# A nanobody interface with a TP901-1 family phage major tail protein

## The starting nanobody and its binding site

The starting design was a 116-residue nanobody (VHH) modelled against a phage major tail protein of the TP901-1 family, from Bacillota. All structures and binding effects described here were computed, and experiments might give different results.

Target sequence, possibly a single domain of the protein: MSVIQGKRIVYLYRLLDEAKTNDATAIAFTTENSTSISSDSDTVSTKSGSIRVPKDPETEIKATAIFSSENDEIAKKIKSAVMNGEMLEIWEANLDAPGDDTNEGKFAATYYHGYGTSYELTSNSEDHAEVALEFAIDGKGVDGYATISDEQQAIADLVFKDTKKDTSGE

Starting nanobody sequence: EVQLVESGGGLVQAGGSLRLSCAASGSTFNILNMGWYRQAPGKQRVVVASILLGGSTYYSNSVKGRFTISRDNAKNTVYLQMNSLKPEDTAVYYCWLLESFDADYWGQGTQVTVSS

Backbone model:
């Protein structure tokens, strides 16, 4: 039996414009990722009553991270992409699903094209700053296998540790 | 190893049309994305258009409505139909493909020159 741990699903991001110069990167100190696929329906009136007609599915990706110098560069790029309507490439890879045979050394992954739709920086006096990102996916993702470099995995594995004193009163 | 061969570039007057073609040859496993980038003198290479394996397309704002990208998966070939060309479209156009999620391949480039 294999249970997929949350940190074993890695999201990598790259601006499509930067494909010549950059590899995709994770967002360091990510605390939550999600991929949501949903569909809605229209109500159509007929002589015998209303019926539901399904719409095409929509895919949304979200990421939340503790804002830091380690993710400032990619966060700024995504903010700019939100402002300017720039396309991103997003890889969603499962590090617990290694390939075999022709895909040995790779991991099961889904590749997306998406637009950034939200950049939200939140700060309060009691917590670290947090950046929340949302992406609307254009079309459908494409399943396959990806190589995830040691550098990409290292960034994805970064876990923010709060060095402030524990205030729980225990 | 994958090799990309572009064709169809050249000199054209403003308002004219060109069709670029790029064939991928060699051992190809899964070409998930194909596209065209361009680089004007002194500028960075930027995306013009791309097309996913499933047919979803992307166009930069500067070419929307004028350029159309398509692909023929049986031939591993991507096309860029460029209509209503402007002098600002003058650049070296590079074919690009993404194979196996992590392998980017680039053509040598083809010059497109649009005279006023």
């Amino acid at each position: 039996m294999s249970v997929i741990q949350g940190k074993r699903i890695v999201y990598l991001y790259r601006l499509l414009d930067e494909a010549k110069t950059n590899d995709a990167t994770a967002i360091a100190f990510t605390t939550e990722n999600s991929t949501s696929i949903s569909s809605d329906s229209d109500t159509v009136s007929t002589k015998s009553g209303s019926i539901r007609v399904p719409k095409d599915p929509e895919t949304e990706i979200k990421a939340t991270a503790i804002f830091s110098s380690e993710n400032d560069e990619i966060a700024k790029k995504i903010k700019s992409a939100v402002m300017n309507g720039e396309m991103l490439e997003i890889w969603e890879a499962n590090l617990d699903a290694p390939g075999d045979d022709t895909n040995e050394g790779k991991f099961a992954a889904t590749y997306y094209h998406g637009y950034g739709t939200s950049y939200e920086l939140t700060s309060n006096s009691e917590d670290h700053a947090e950046v929340a990102l949302e992406f609307a996916i254009d079309g459908k993702g494409v399943d396959g296998y990806a190589t995830i470099s040691d550098e990409q995995q290292a960034i994805a594995d970064l876990v923010f540790k709060d060095t402030k004193k524990d205030t729980s009163g225990e | 190893e994958v090799q990309l061969v572009e064709s169809g570039g050249g000199l054209v007057q403003a308002g004219g049309s060109l069709r670029l073609s790029c064939a991928a040859s060699g051992s190809t496993f899964n070409i998930l994305n194909m596209g065209w980038y361009r680089q004007a003198p002194g500028k960075q290479r930027v995306v013009v258009a791309s097309i996913l394996l499933g047919g979803s397309t992307y166009y930069s704002n500067s070419v929307k409505g004028r350029f159309t990208i398509s692909r023929d998966n049986a031939k591993n070939t991507v096309y860029l139909q460029m209509n209503s060309l402007k002098p600002e479209d003058t650049a070296v156009y590079y074919c690009w493909l993404l194979e196996s999620f992590d392998a980017d391949y680039w053509g040598q480039g083809t010059q497109v020159t649009v005279s006023s």

Residues were numbered sequentially along each chain, without an antibody numbering scheme.

The nanobody's three binding loops (CDRs) lay across the target's β-strands. Binder L32, N33, L52 and L98 gathered around target Y111, with N33 hydrogen-bonded to both Y111 and H113. In CDR3, F101 rested against target W91, A109 to Y111 and G144 to A146, while D102 formed a hydrogen bond with target T147 and D104 a salt bridge with target R14. Framework residues Y37, R45, V47 and W106 met the target segment from L16 to K20.

## The CDRs around target Y111 and H113

The first design combined the binder replacements L32I, L98D and F101I, and its predicted binding was much weaker than that of its parent, the starting nanobody. All three original side chains had touched target Y111. The variant could not be placed reliably, so its contacts were unknown, although a charged aspartate may have been costly at a nonpolar contact.

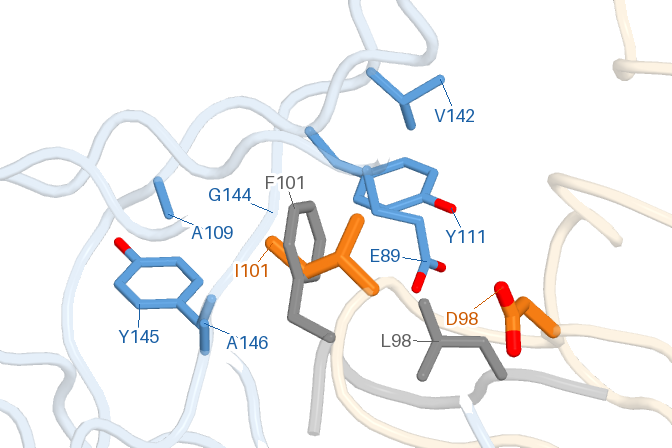
Binder F101I and L98D near target A109, Y111 and Y145, with old side chains in gray, new ones in orange and target residues in blue. Throughout, dashed lines are the polar contacts of just the one model drawn; the text goes by what most predictions agree on, which may be fewer bonds.

L32M, L52F and Y58R together were predicted to be severely damaging. In the parent, binder L32 and L52 had shared target Y111, and Y58 in CDR2 had covered target L16, M87 and Y115. No dependable binding mode emerged. Arginine might suit that largely hydrophobic patch poorly, but its effect could not be separated from the others.

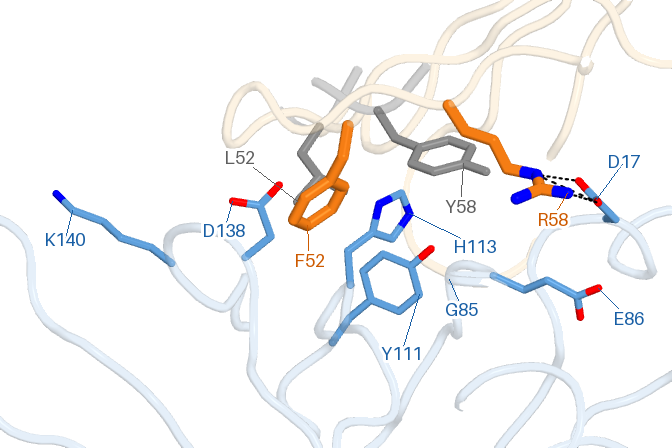
Binder L52F and Y58R with target D17, E86, Y111, H113 and D138.

With L98M alone, in CDR3, predicted affinity decreased. Methionine kept the leucine's contact with target Y111 and also reached W91, but binder L32 lost its contact with Y111. The longer, more flexible side chain may have gained its reach at the expense of neighbouring packing in this parent.

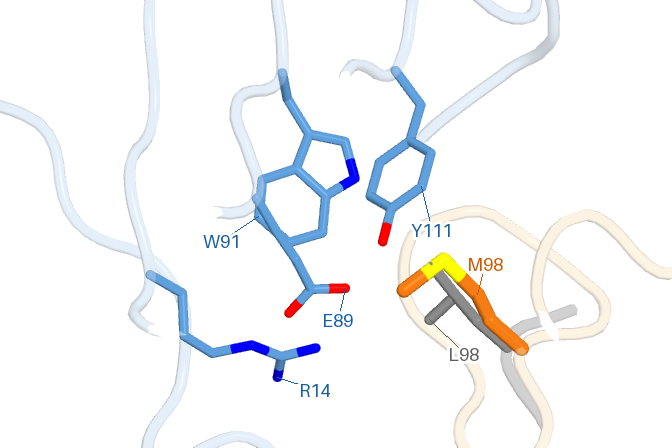
Binder L98M with target R14, E89, W91 and Y111.

The modelled interface deteriorated sharply when S50F and T57N in CDR2 were combined with F101I. Binder S50 had only grazed target L16 and H113, and T57 had been similarly marginal at target D138, whereas F101 had been extensively engaged. Crowding at position 50 or lost packing at 101 could have contributed, but the variant's position was too uncertain to tell.

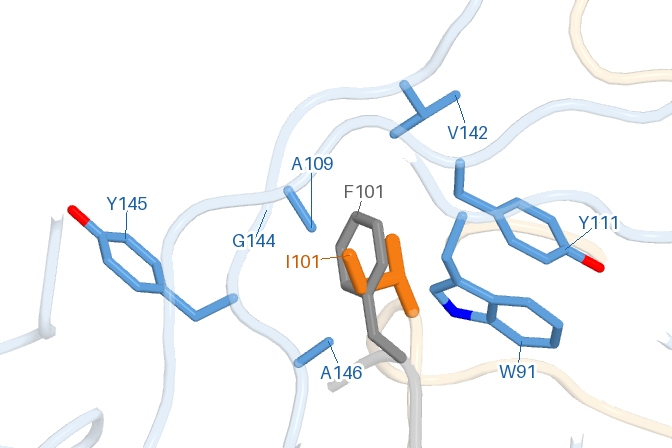
Binder F101I with target W91, A109, Y111 and G144 to A146.

A design carrying L52F, Y58R and F101K had far weaker predicted binding. It altered the packing at target Y111, M87 and W91 simultaneously and found no well-defined orientation. Introducing positive charges in place of two aromatic rings was a plausible cause, since charged groups are costly to shield from water.

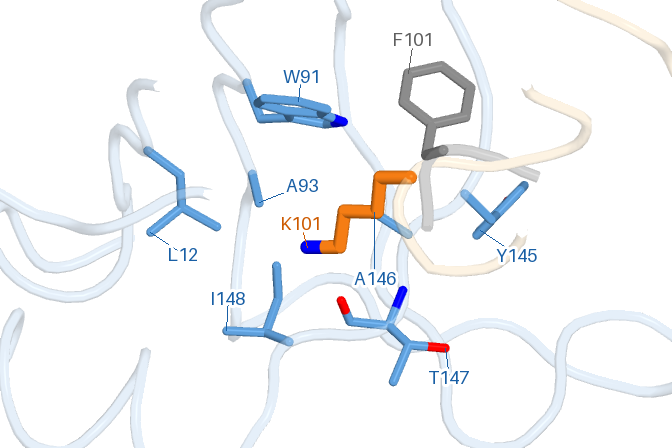
Binder F101K, with the variant superimposed on the parent's pose, near target L12, W91 and Y145 to I148.

The single replacement L98S greatly decreased predicted affinity. Leucine had leaned against target Y111, and with serine the nanobody had no reliable placement. A small polar side chain probably could not supply the hydrophobic surface needed beside that ring.

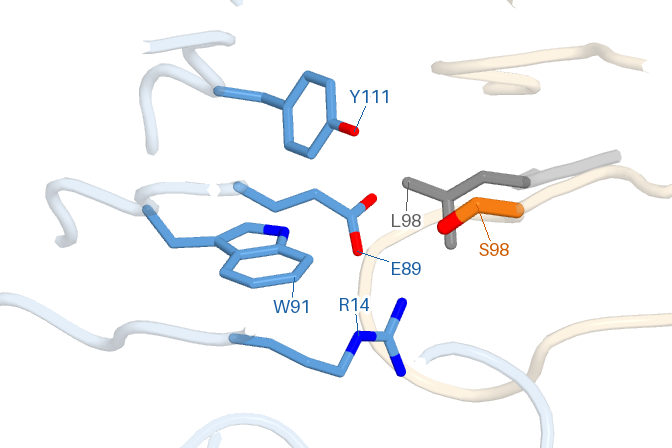
Binder L98S with target R14, E89, W91 and Y111.

Combining N33I, L98F and F101N was predicted to be highly damaging. Isoleucine could not reproduce the side-chain hydrogen bonds from binder N33 to target Y111 and H113, and the other replacements changed further partners of Y111. The resulting complex was poorly defined, leaving each replacement's share unresolved.

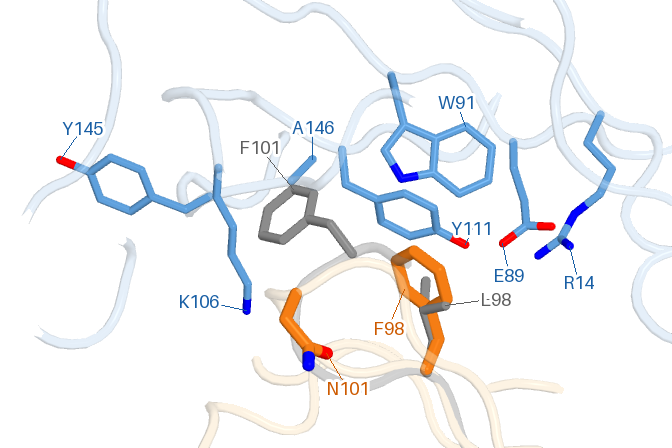
Binder F101N and L98F, with the variant overlaid on the parent's pose, near target W91, Y111, Y145 and A146.

Predicted binding was weaker with L52H in CDR2. Histidine touched target Y111 and H113 just as leucine had, and binder L32 gained a contact with target V142, so the contacts did not explain the decline. The greater polarity of histidine may have been unfavorable here.

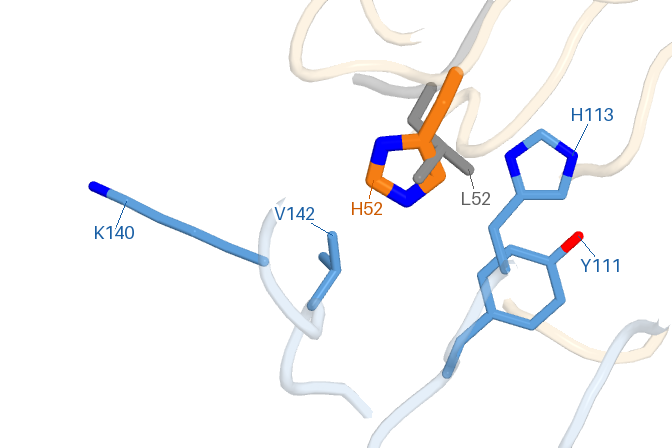
Binder L52H with target Y111, H113, K140 and V142.

With N33L, Y58F and L98E, the modelled interface deteriorated greatly. These replacements removed the binder amide bonded to target Y111 and H113, took the hydroxyl from the ring lying on target L16, M87 and Y115, and put a charge at position 98. No trustworthy structure resulted, and even the conservative Y58F could not be judged separately.

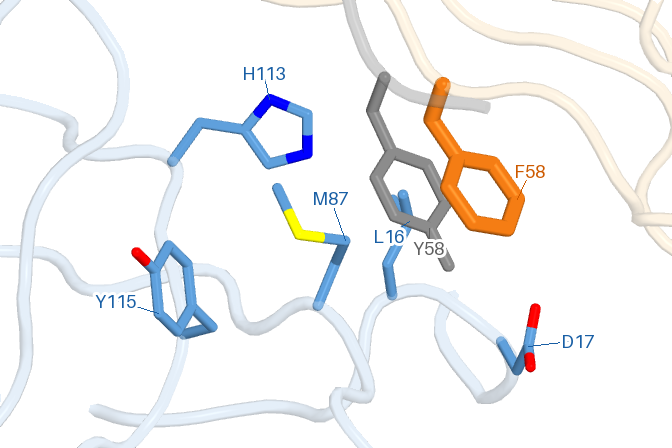
Binder Y58F with target L16, D17, M87, H113 and Y115.

Y58M, W96V and D104W jointly caused a large decrease in predicted affinity. Binder Y58 and W96 had both contacted target L16, and D104 had paired with target R14. The new contacts could not be established, but losing aromatic surface and a salt bridge together offered a likely explanation.

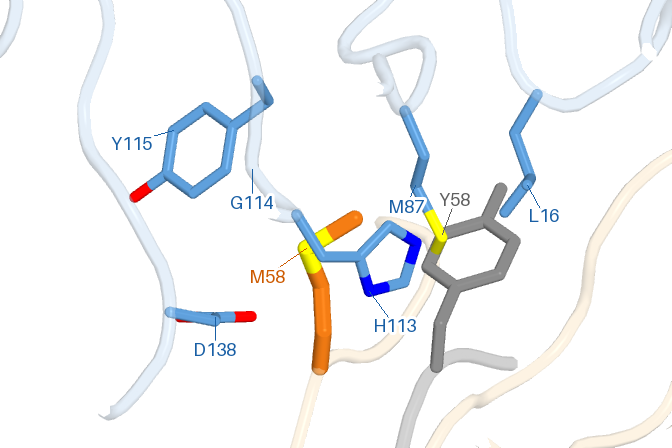
Binder Y58M with target L16, M87, H113 and Y115.

On its own, L98F was predicted to be damaging, and the starting nanobody remained the parent. Like methionine, phenylalanine added target W91 to the existing Y111 contact while a contact elsewhere disappeared, this time the packing of binder V47 against target D17. Reaching W91 with a larger side chain was apparently not sufficient for a gain.

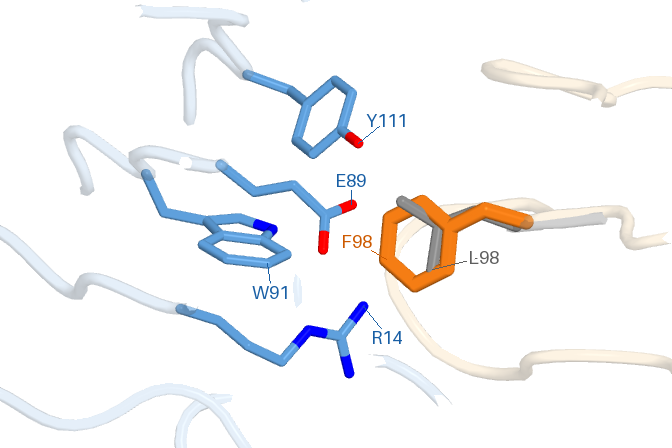
Binder L98F with target R14, E89, W91 and Y111.

## CDR2 and the tip of CDR3

The CDR2 replacement S56L greatly increased predicted affinity, and this design became the parent. Serine had scarcely reached the target loop at D138 and G139, whereas leucine settled against D138. Although aspartate is charged, its methylene and backbone offer packing surface, which the larger side chain probably used to extend the interface.

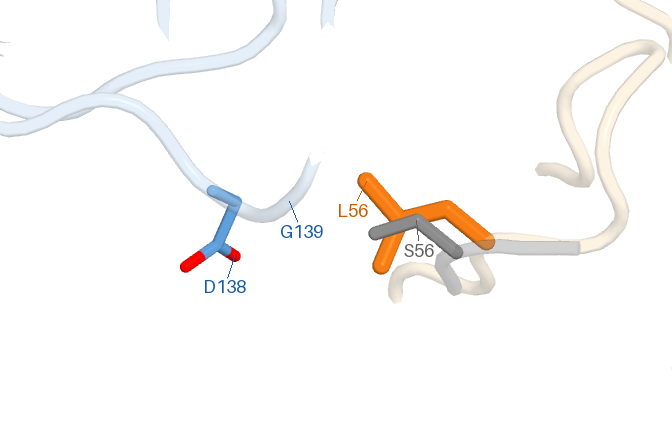
Binder S56L with target D138 and G139.

Adding N33L, L52H and D102E to this parent made predicted binding much weaker. Binder N33 and L52 had engaged target Y111 and H113, and D102 had hydrogen-bonded to target T147. The variant adopted no clear binding mode. L52H had been unfavorable alone in the earlier parent, and disturbed hydrogen bonding may have compounded its effect.

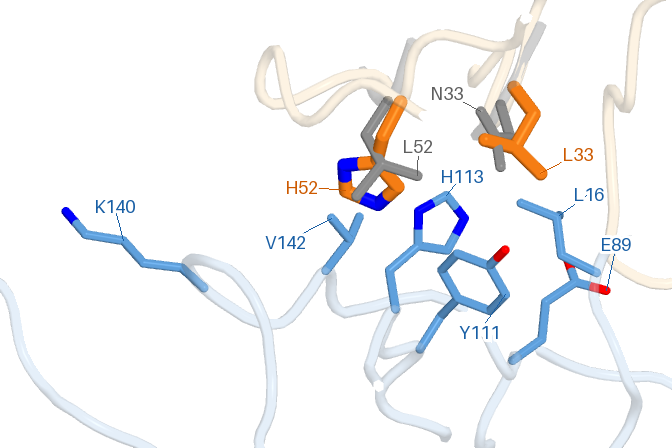
Binder L52H and N33L with target L16, E89, Y111, H113 and V142.

D102N alone, in CDR3, was predicted to be strongly damaging. Aspartate had both packed against and hydrogen-bonded to target T147, while asparagine only brushed D23 and T147. The two side chains are similar in size but differ in charge and hydrogen bonding, and the amide seemingly found no good partner in this version of the loop.

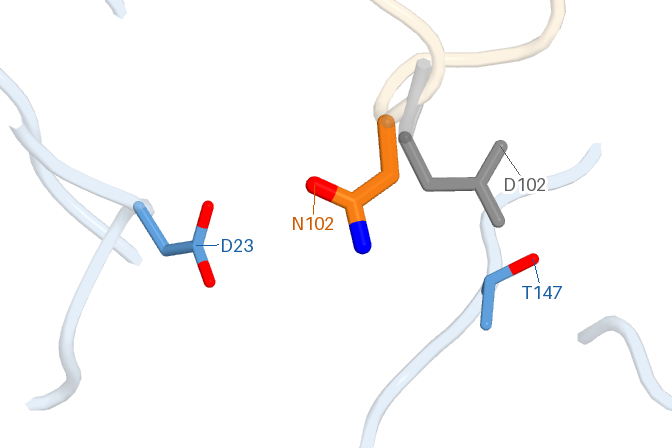
Binder D102N with target D23 and T147.

With F101P, the modelled interface improved, and the replacement was carried forward. Proline gave up much of the phenylalanine's footprint but still touched target W91 and reached L12. The backbone at this position exchanged a hydrogen bond to W91 for bonds to target Q152 and the backbone of A24. Nearby, binder L98 gained contact with target W91, and S100 met target A146 and bonded to the backbone of T147. Because proline restricts backbone geometry, it may have favored a loop shape that fitted the site better.

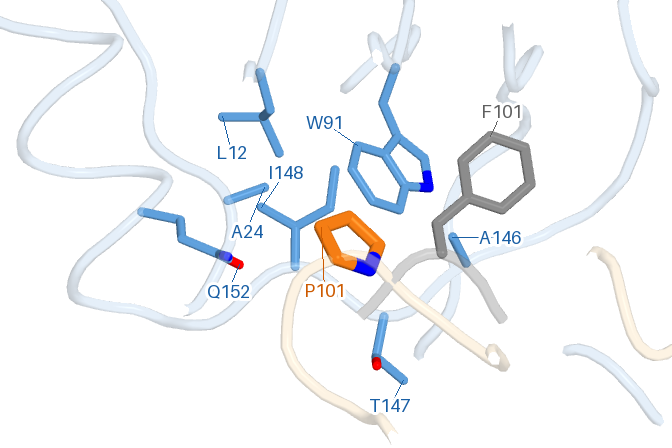
Binder F101P, with the old binder superimposed on the new pose, near target L12, A24, W91 and Q152.

Predicted affinity decreased steeply with L52E. Leucine had sat against target Y111, H113 and V142, and the glutamate variant could not be positioned with any certainty. Together with the milder loss for histidine, this suggested that the patch preferred a nonpolar partner and accommodated a negative charge particularly badly.

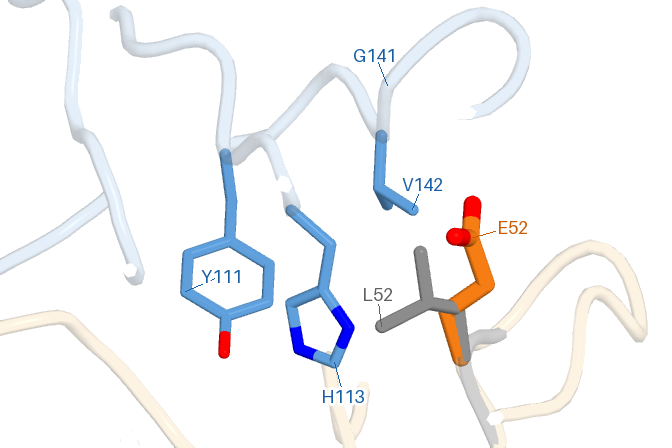
Binder L52E, with the variant overlaid on the parent's pose, near target Y111, H113, G141 and V142.

The combination of L53P, L98M and D102N was predicted to be advantageous and became the parent. Binder P53 retained the contact with target V142, and M98 those with W91 and Y111. Whereas D102 had engaged target T147 and S149, N102 lay against D23, T147 and Q152, forming hydrogen bonds with Q152 and the T147 backbone. Binder N30 also gained packing and a hydrogen bond at target Y145, and V46 reached target D17.

Both L98M and D102N had weakened predicted binding in earlier parents. The loop containing P101 may have presented them differently, but L53P arrived alongside them, so no single replacement could be credited.

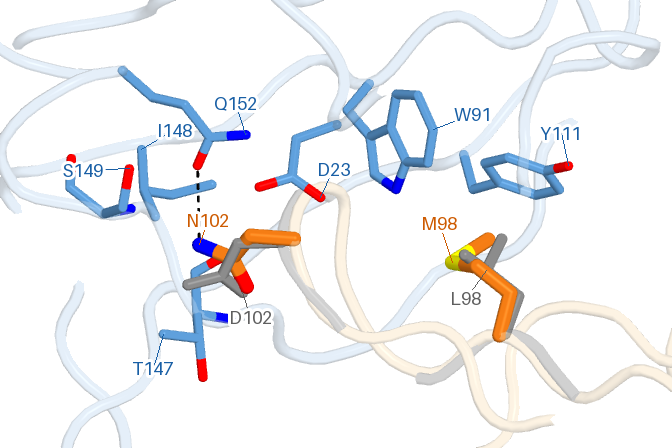
Binder D102N and L98M with target D23, W91, Y111, T147 and Q152.

N102I led to far weaker predicted binding, and the parent was retained. Isoleucine kept none of the asparagine's interactions with target D23, T147 and Q152 and formed no persistent ones of its own. The backbone of binder P101 also lost its bond to Q152, suggesting that hydrogen bonding at position 102 had helped hold the loop tip in place.

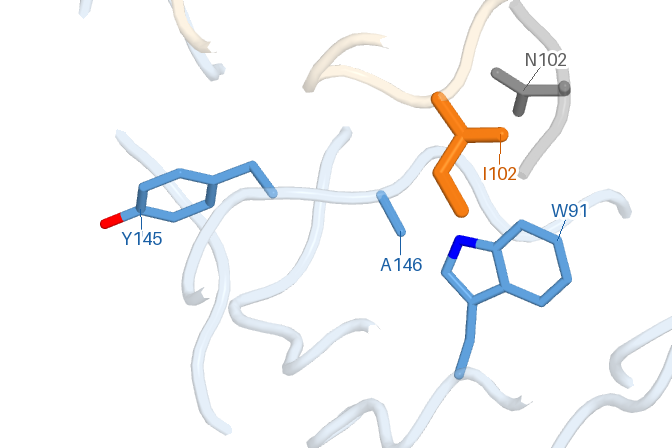
Binder N102I, with the old binder superimposed on the new pose, near target W91, Y145 and A146.

## The interface as a whole

The best design overall carried L53P, S56L, L98M, F101P and D102N. Its modelled interface was well defined, and its predicted binding was much stronger than that of the starting nanobody.

Final nanobody sequence: EVQLVESGGGLVQAGGSLRLSCAASGSTFNILNMGWYRQAPGKQRVVVASILPGGLTYYSNSVKGRFTISRDNAKNTVYLQMNSLKPEDTAVYYCWLMESPNADYWGQGTQVTVSS

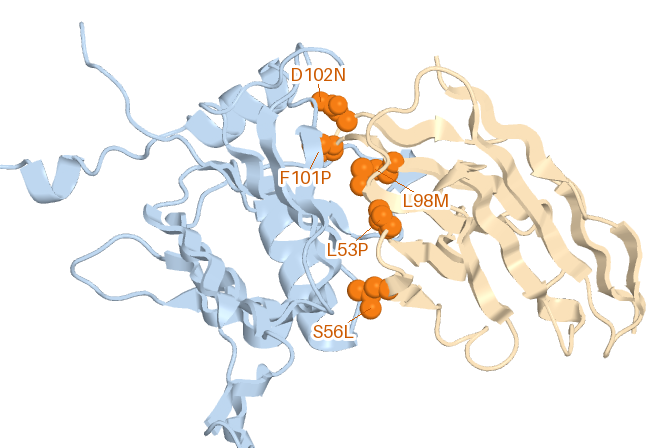
The whole final complex, with the target in pale blue, the binder in pale orange and side chains that differ from the start as orange spheres.

The predictions favored a binder that covered target W91, Y111, H113 and V142 with medium-sized nonpolar side chains: leucine at position 52, and leucine or, in the final context, methionine at 98. Replacements to avoid were histidine or glutamate at 52 and serine or phenylalanine at 98. At the edge of the site, leucine at binder position 56, against target D138, gave the largest gain of any step.

At the CDR3 tip, the predictions favored proline at 101, with backbone hydrogen bonds to target A24 and Q152, followed by a polar side chain able to bond to target T147. Aspartate filled that role beside F101 and asparagine in the final combination, whereas isoleucine did not.

The favored designs also kept binder N33 bonded to target Y111 and H113, the aromatic Y58 and W96 against target L16, and D104 paired with target R14. These positions were changed only in combinations, all strongly unfavorable, so their individual importance remained uncertain. The predictions supported preserving them, along with the untested framework contacts, and choosing the residues of the CDR3 tip as a group.